# Reading a Mixed Surface: An Antibody Fv Against a MerR-Type Domain

An antibody that settles on this target has to satisfy several kinds of chemistry at once. The site offers a greasy patch (I22, W59, V60), lysines that carry positive charge (K14, K20, K64), acids close by (E17, E54) and a glycine, G23, with no side chain to grip. A binder needs apolar cover in one place, charge or hydrogen bonds in another, and a close fit throughout.

The target is an HTH merR-type domain-containing protein from Gordonia, a family known for DNA-binding transcription regulators. Every structure and every binding verdict here is computed from a model of the interface; none is measured.

Target sequence: MSSVTLPKDRYLLKTAEFAKAIGSSPKTVRNWRLAGLGPRPTRLSASDVRYTPEDIEAWVRAVKKAGSVQAVPFGGAK

The binder is an antibody Fv with two chains, VH and VL, each numbered sequentially from its first residue.

Starting design: VH: EVQLQQSGAELVKPGASVKLSCTSSGFSFTADDIQWVKQRPEEGLEWIGRIALFNGNIKYDPKFQGKATITVDTSSNTAYLQLNSLTSEDTALYYCTRERYLSPAPFAYWGQGTLVTVSA VL: DIQMTQSPASLSASVGETVTITCRASGNIDDLLSWFQQKQGKSPQLLVYSASNLADGVPSRFSGSGSGTQYSLKINSLQPEDFGTYYCQHDGWDGGTFGGGTKLEIK

The predicted pose of the binder on its target:
């Protein structure tokens, strides 16, 4: 599998895009974020939250290993 | 190269069931979904439903609730669409698609389609 | 459930013209809208994802725009290979509804 360096501003996923990718709602993703769960967010502004592919991938691996989203608080494992 | 290979054409009688398959080559995860799409002759695309591979969540269009069942076998990278209680309205070309979100740009991969013909 | 209204249903245009196809969603879809091209006898192919991003290999004469409930696909300077049927799709956590399609024919 080859790797490609992404321009950060072109491949930063919005809340809705990330929610779609994991079969969940934007409200669920927002609730996770408020509870300190989910991938590490990247704030472009006070009201504009994005997720990088790198942070999504790290979170996916952690959730699969732990067996639940609730078992992987963001920032806590690092 | 990613390819989606769908099972062959089906000729079935009204009231029967059919199970179509869609096998992916080249990779197996992770933030992808698999969707099924119906297209009747000379008509538009109708979304049947989707399974999200991350958590197994399945969503159906209300029109297909009870008509269609989506399953996946991750060990063989194969998705299935079962159609029940077939009628002439189910005569169509059925596509599977796979969308990837964790690459430089999202891709949509489409199978070649499986023709299902329901004939008395 | 989100409904997608695509217009026009058919469109005649000459090579070199610019055309615009629109899709309206019955509720906010947060830019989760894709555009596909389908040529006769072929599977659909992705043109635009997330409302405005061109898929790899798609010529720059195609562009997507819009937000909220209103979205458009614009094709500048039509080429012979652009004739076919175009579909929008909302594809989100809540479903994957297609628009009714726009058949683009040579005038």
């Amino acid at each position: 599998m080859s790797s490609v360096t992404l321009p950060k501003d072109r491949y930063l996923l919005k809340t809705a895009e990330f929610a779609k990718a994991i079969g969940s709602s934007p409200k669920t993703v927002r609730n996770w974020r408020l509870a300190g769960l989910g991938p590490r967010p990247t704030r472009l502004s006070a009201s504009d939250v994005r997720y990088t592919p790198e942070d999504i991938e790290a979170w996916v691996r952690a959730v699969k290993k732990a067996g639940s989203v609730q078992a992987v608080p963001f920032g806590g494992a690092k | 190269e990613v390819q989606l290979q769908q099972s062959g054409a089906e000729l079935v009688k009204p009231g029967a069931s059919v199970k179509l398959s869609c096998t992916s080559s080249g990779f197996s995860f992770t933030a992808d979904d698999i969707q099924w799409v119906k297209q009747r002759p000379e008509e538009g695309l109708e979304w049947i439903g989707r399974i999200a591979l991350f958590n197994g969540n399945i969503k159906y269009d209300p029109k297909f609730q009870g008509k269609a069942t989506i399953t996946v076998d991750t060990s063989s990278n194969t998705a299935y669409l079962q159609l029940n209680s077939l009628t002439s309205e189910d005569t169509a070309l059925y596509y599977c698609t796979r969308e990837r979100y964790l690459s430089p740009a999202p891709f949509a991969y489409w199978g070649q389609g499986t023709l299902v013909t329901v004939s008395a | 459930d989100i409904q997608m209204t695509q217009s026009p249903a058919s469109l005649s245009a000459s090579v070199g013209e610019t055309v615009t196809i629109t899709c309206r969603a019955s509720g906010n879809i947060d830019d989760l809208l894709s555009w596909f091209q389908q040529k006769q006898g072929k599977s659909p192919q992705l043109l635009v994802y997330s409302a405005s991003n061109l898929a790899d290999g798609v010529p720059s004469r195609f562009s997507g725009s819009g937000s909220g409930t209103q979205y458009s696909l614009k094709i500048n300077s039509l080429q012979p290979e652009d004739f076919g049927t175009y579909y929008c799709q909302h594809d989100g956590w809540d479903g994957g509804t297609f628009g009714g399609g726009t058949k683009l024919e040579i005038k």

In each trial, one or more swaps are made on the current lead, which is replaced only when a variant is predicted to bind better.

## The greasy patch and the rim of CDR-H3

Trial 1 combines VH F54P/S103T with VL D30F, touching CDR-H2, CDR-H3 and CDR-L1. Predicted binding is greatly reduced, and the starting design remains the current lead. There, VH F54 lies against target I22, W59 and V60, VH S103 only grazes Y11, and VL D30 rests on A16. The model finds no reliable placement for the variant. Proline is smaller than phenylalanine and has no aromatic ring, so lost apolar cover may contribute, but the three swaps cannot be separated.

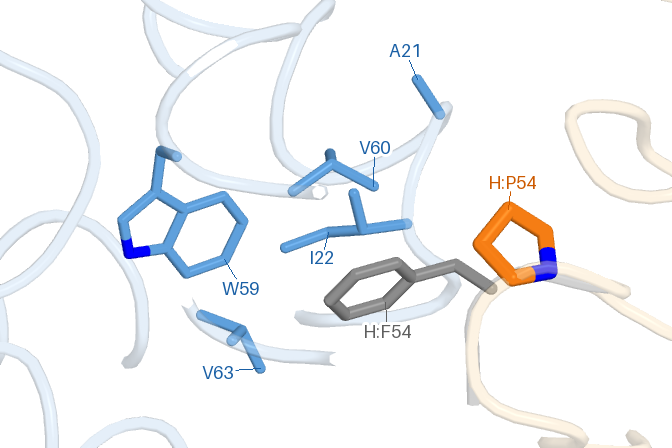
VH F54P, with the old side chain in gray, the new one in orange and target residues A21, I22, W59, V60 and V63 in blue. In every panel, a dashed line is a polar contact in that particular model; a bond that most other predictions lack is treated as absent in the text.

Trial 2 makes one swap, VH A105Y, late in CDR-H3. The variant is predicted to bind better and becomes the current lead. A105 has no lasting contact with the target, and Y105 gains only a light touch on K8. Elsewhere, VL S50 picks up a hydrogen bond to Y11, while VH Y101 no longer rests on K20 and VL D30 leaves A16. These small exchanges do not clearly explain the gain.

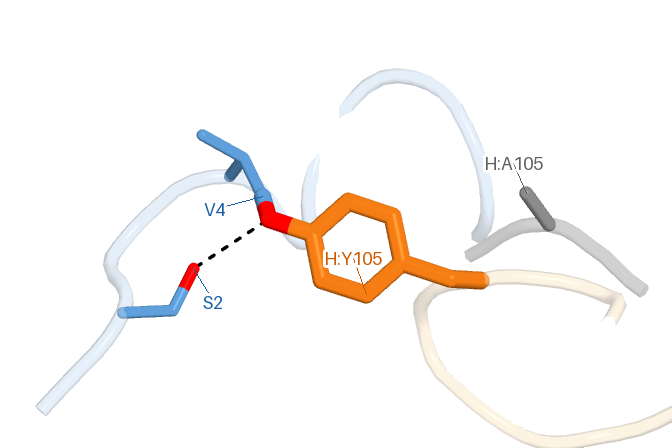
VH A105Y, with target residues S2 and V4 drawn.

## Charges around K20 and K14

Trial 3 tests VL D91Y in CDR-L3. The swap is strongly disfavored by the calculation, and the current lead stands. D91 sits against target K20 and forms a salt bridge with it; no dependable pose emerges with tyrosine. Tyrosine is neutral and much larger than aspartate, so either the missing charge or the added bulk could be responsible.

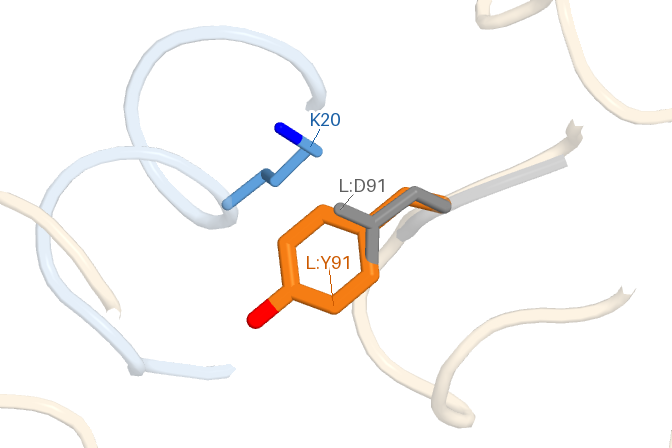
VL D91Y beside target K20.

Trial 4 joins VH D33N/P104R with VL D91R. Together they are predicted to bind better, and the variant becomes the current lead. VH D33 gives up a salt bridge with K20, but the N33 side chain hydrogen-bonds to the backbone of K20 and A21. P104 has no steady contact, whereas the R104 side chain reaches the backbone of D9. VL R91 still lies along K20, without the salt bridge, and VH E99 loses its own salt bridge there. The new hydrogen bonds may repay the lost charge pairs, though no single swap can claim the gain. The result also shows that position 91 can do without an acid in this company.

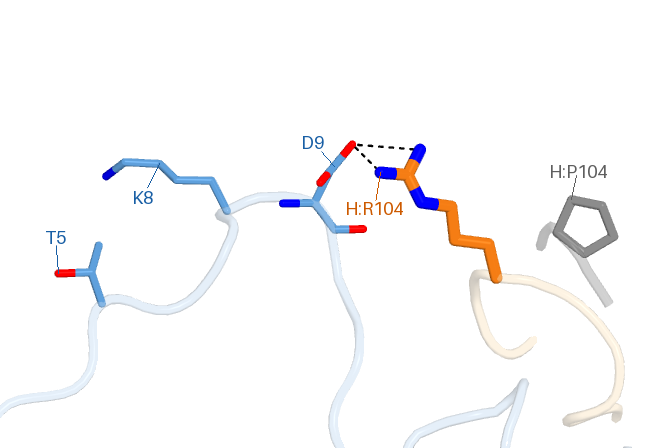
VH P104R, with target residues T5, K8 and D9 drawn.

Trial 5 brings together VH D32N/Y101R and VL Y49L. Predicted binding is much reduced, so the current lead is kept. In that lead, VH D32 brushes A21, while Y101 covers L13, K20 and A21 and hydrogen-bonds to K20. VL Y49, a framework residue, lies against Y11. The variant has no trustworthy pose. Arginine at 101 would put a positive charge near K20, a likely source of repulsion, but the other two swaps may also hurt.

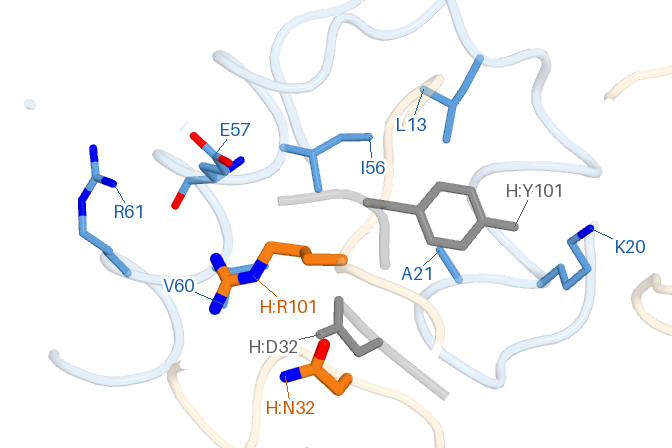
VH Y101R and D32N, with target residues L13, K20, A21, I56, E57, V60 and R61 drawn.

Trial 6 isolates VL D31R in CDR-L1. The swap is expected to hurt badly, and the current lead does not change. D31 forms a salt bridge with target K14; with arginine, the model cannot settle the complex. Because this is the only swap, the drop belongs to it, and the probable reason is simple: an attractive pair of charges becomes two positive ones.

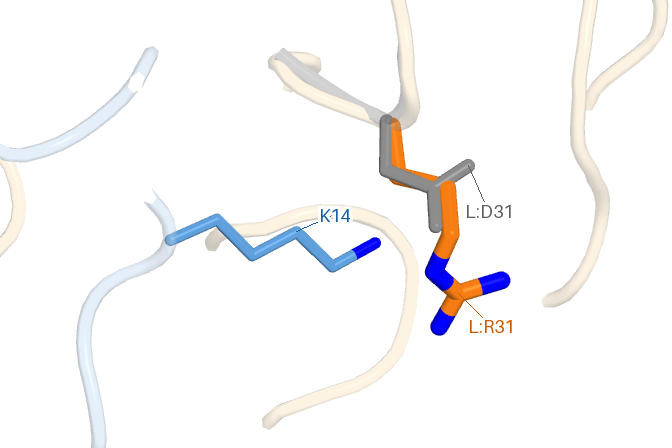
VL D31R beside target K14.

## The CDR-H3 loop over Y11

Trial 7 changes three VH residues in CDR-H3, Y101L/L102G/P106M. The set is favored by the calculation and becomes the current lead. Y101 leaves K20 and A21, and L101 instead nestles among Y11, L13 and P53. L102 had rested on E57; G102 makes only light contact with Y11 and P53. M106 keeps the contact with Y11 that P106 had. VH S103 gains a backbone-to-backbone hydrogen bond with Y11, while VH N55 loses its contact with G23, VL S50 loses its hydrogen bond to Y11, and VL R91 now has its like charge close to K20. Leucine's apolar side chain plausibly suits its new neighbors, but the gain belongs to the set.

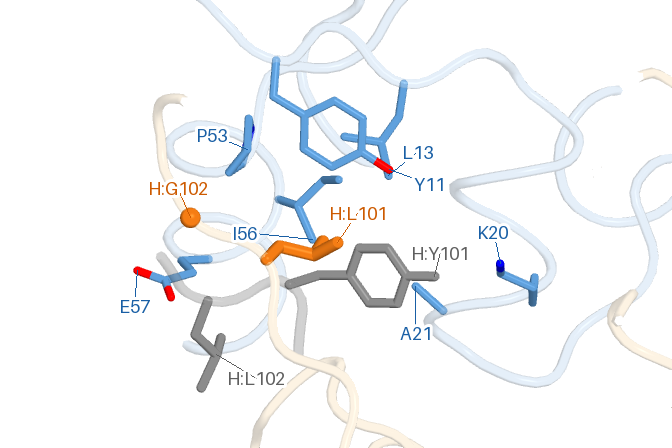
VH Y101L and L102G, with target residues Y11, L13, K20, A21, P53, I56 and E57 drawn.

Trial 8 pairs VH R100K/A108E with VL G92D. Predicted binding is essentially unchanged, so the current lead is retained. Neither VH position has a steady target contact before or after, and VL position 92 makes only a faint contact with K20 either way. Around them, VH N55 regains G23 and VH E99 regains its salt bridge with K20, while VL R91 stops resting on that lysine. Swaps with so little direct contact would be expected to matter little.

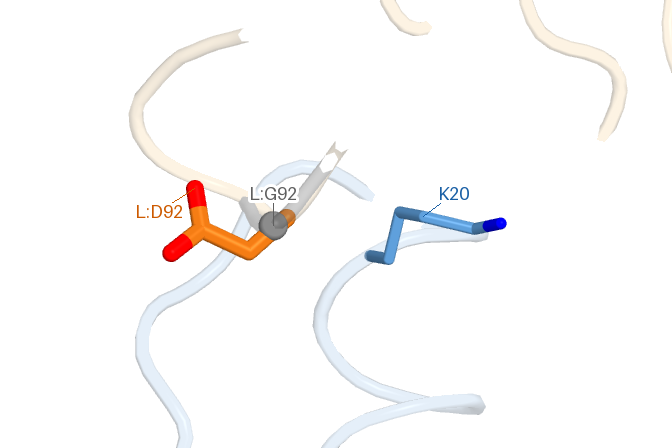
VL G92D beside target K20.

## CDR-H2 beside G23

Trial 9 combines VH N57W/Y105I with VL L32I. The variant is predicted to bind much worse, and the current lead holds. The N57 side chain hydrogen-bonds to the backbone of G23; W57 merely lies against that glycine. I105 keeps a light touch on Y11, and VL I32 still covers A16 and E17 and adds K20. VL R91 and W93 also gain contacts with K20, and VH N55 regains G23, while VH L101 loses P53. The lost hydrogen bond at 57 is a reasonable suspect, but not a proven one.

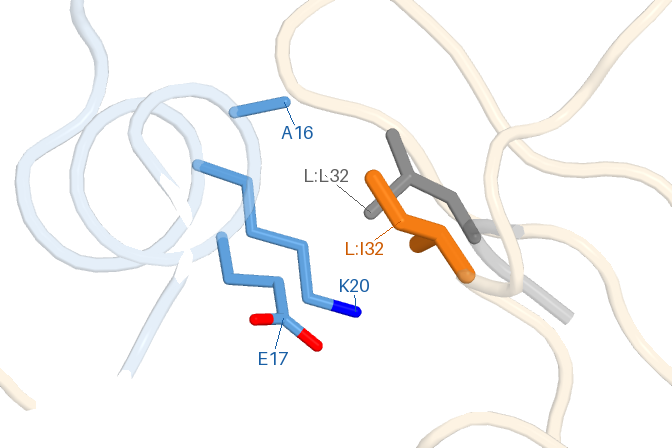
VL L32I, with target residues A16, E17 and K20 drawn.

Trial 10 returns to the same position alone, with VH N57R. Predicted binding is sharply reduced, and the current lead stays. No convincing pose is found, so the hydrogen bond from N57 to the backbone of G23 has no modeled replacement. Arginine is polar too, so polarity alone is not enough; its greater size is a likely problem, as it may be for tryptophan.

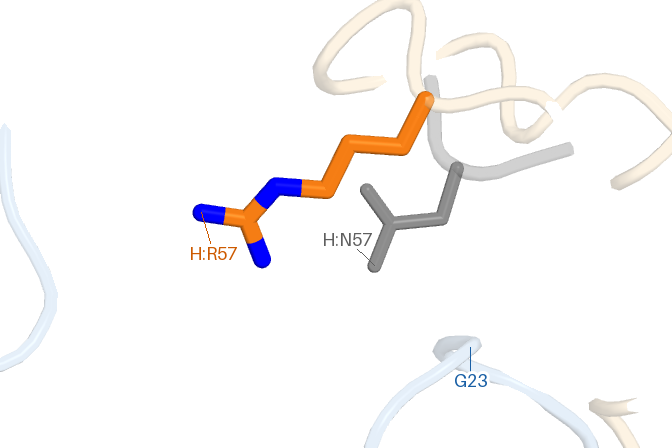
VH N57R beside target G23.

## From the K20 backbone to the framework edge

Trial 11 sets VH N33H/G102L alongside VL G92Y. The combination is predicted to bind worse, leaving the current lead in place. H33 keeps a side-chain hydrogen bond to the backbone of K20 and rests on K20 and A21, but loses the bond to A21's backbone. L102 has no steady contact, and VL Y92 newly covers P26. VH D32 gains a backbone-to-backbone hydrogen bond with A21, F54 reaches V69, and E99 pairs with K20. With so many apparent gains, the contacts do not account for the decline.

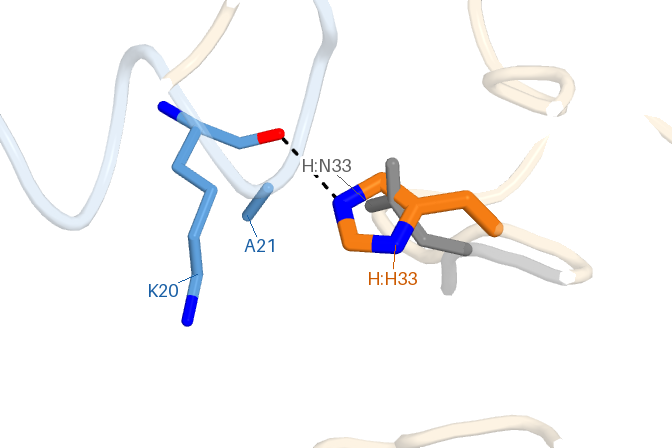
VH N33H, with target residues K20 and A21 drawn.

Trial 12 links VH R50W/G102D with VL Y49H. This set is disfavored by the calculation, and the current lead survives. R50 skims G23, whereas W50 sits firmly against it, and VH N55 joins it there. D102 keeps only the light touches on Y11 and P53 that G102 had, and VL H49 still lies on Y11. Nothing in these contacts explains the loss.

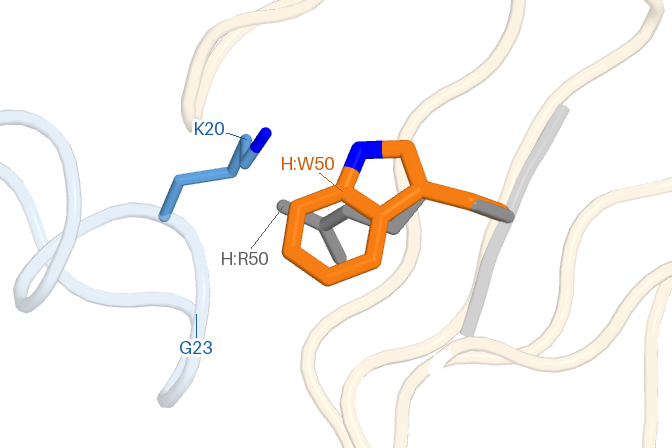
VH R50W, with target residues K20 and G23 drawn.

## CDR-H3 and its VL neighbors

Trial 13 joins VH L101I/S103K with VL S50I. Predicted binding is about the same, so the current lead is not replaced. I101 keeps Y11, L13 and P53 and adds A21. K103 retains the backbone-to-backbone bond with Y11 but trades S103's hydrogen bond to E54 for simple contact. VL I50 likewise rests on E17 where S50 hydrogen-bonds to it. VH N55 gains a hydrogen bond to S24, while VH F29 leaves K64 and VL D31 loses its salt bridge with K14. Isoleucine and leucine are similar in size and both apolar, which may be why position 101 accepts the exchange.

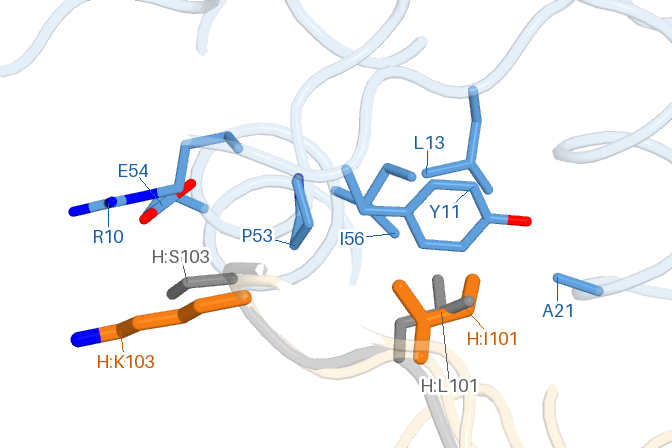
VH L101I and S103K, with target residues R10, Y11, L13, A21, P53, E54 and I56 drawn.

Trial 14 puts back three residues of the starting design, VH N33D/M106P and VL R91D. The result is predicted to be far worse, and the current lead remains. N33 hydrogen-bonds to the backbone of K20 and A21, M106 lies on Y11, and R91 rests along K20; the variant yields no reliable pose. Acids near a lysine should be attractive, so charge alone does not explain this. The value of these residues seems to depend on the rest of the interface.

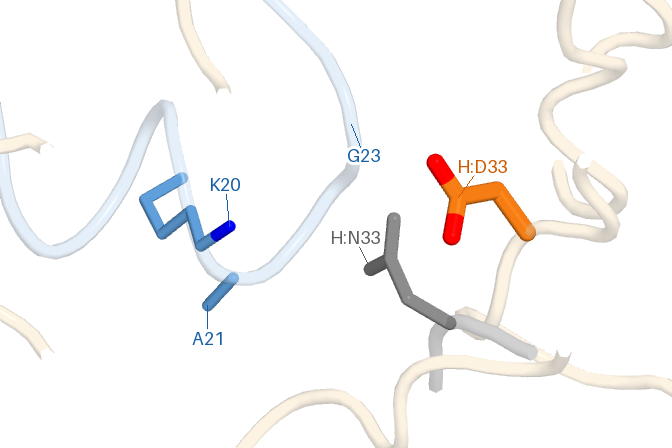
VH N33D, with target residues K20, A21 and G23 drawn.

Trial 15 combines VH G102W/S103F with VL W93L. Predicted binding falls steeply, and the current lead is unchanged. G102 makes only light contact with Y11 and P53, S103 hydrogen-bonds to both Y11 and E54, and W93 covers S24, S25 and P26. The variant cannot be placed with confidence. Leucine offers less surface than tryptophan, and that may contribute, but the bulky CDR-H3 swaps are equally open to suspicion.

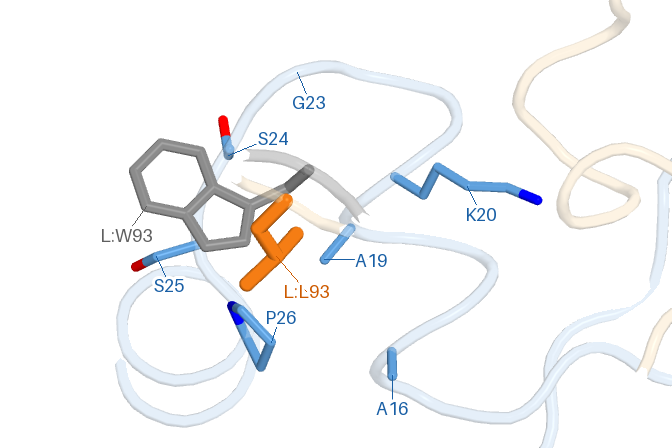
VL W93L, with target residues A16, A19, K20, G23, S24, S25 and P26 drawn.

Trial 16 tries VH L101R/G102Y with VL L32N. The set is expected to hurt severely, so the current lead stands again. L101 sits among Y11, L13 and P53, G102 is nearly contact-free, and VL L32 covers A16 and E17; no sound pose replaces them. Arginine at 101 would bring charge into a largely apolar setting, a plausible cost, though its partners may share the blame.

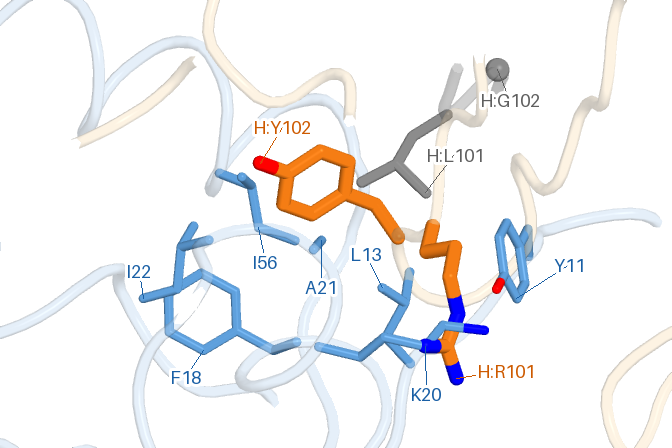
VH L101R and G102Y, with target residues Y11, L13, F18, K20, A21, I22 and I56 drawn.

## What this target wants from a binder

The overall best is the variant from trial 7, which carries VH D33N/Y101L/L102G/P104R/A105Y/P106M and VL D91R. It is predicted to bind far better than the starting design.

Best design: VH: EVQLQQSGAELVKPGASVKLSCTSSGFSFTADNIQWVKQRPEEGLEWIGRIALFNGNIKYDPKFQGKATITVDTSSNTAYLQLNSLTSEDTALYYCTRERLGSRYMFAYWGQGTLVTVSA VL: DIQMTQSPASLSASVGETVTITCRASGNIDDLLSWFQQKQGKSPQLLVYSASNLADGVPSRFSGSGSGTQYSLKINSLQPEDFGTYYCQHRGWDGGTFGGGTKLEIK

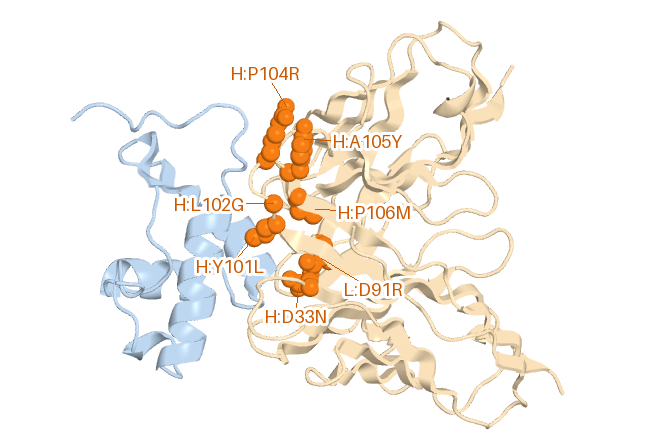
The whole final complex, with the target in pale blue, the binder in pale orange and the side chains that differ from the start as orange spheres.

The clearest lessons come from single swaps. The predictions favor an acid at VL 31, facing K14, and disfavor arginine there. They favor asparagine at VH 57, where a compact side chain can hydrogen-bond to the backbone of G23; arginine fails alone, and tryptophan fails in company. Tyrosine at VH 105 helps, for reasons the contacts leave open.

Other lessons are less certain because swaps came together. VH 101 appears to want an apolar side chain, leucine or isoleucine, near Y11, L13 and P53; arginine fails there twice, each time with partners. VH F54 on the greasy patch, VL L32 on A16 and E17, and VL W93 over S24 to P26 look worth keeping, although none was tested alone. VH N33 serves the backbone of K20 and A21 in the best design, and the sets that replace it do worse.

K20 itself calls for caution. Arginine at VL 91 belongs to the best design despite its like charge, while aspartate served the starting design but fails when restored with two other swaps. Judge such a position in its current surroundings, not by charge matching alone. Overall, the predictions favor apolar cover on the greasy patch, an acid facing K14 and a compact polar residue at G23, and they warn against bulk at G23 or positive charge beside K14.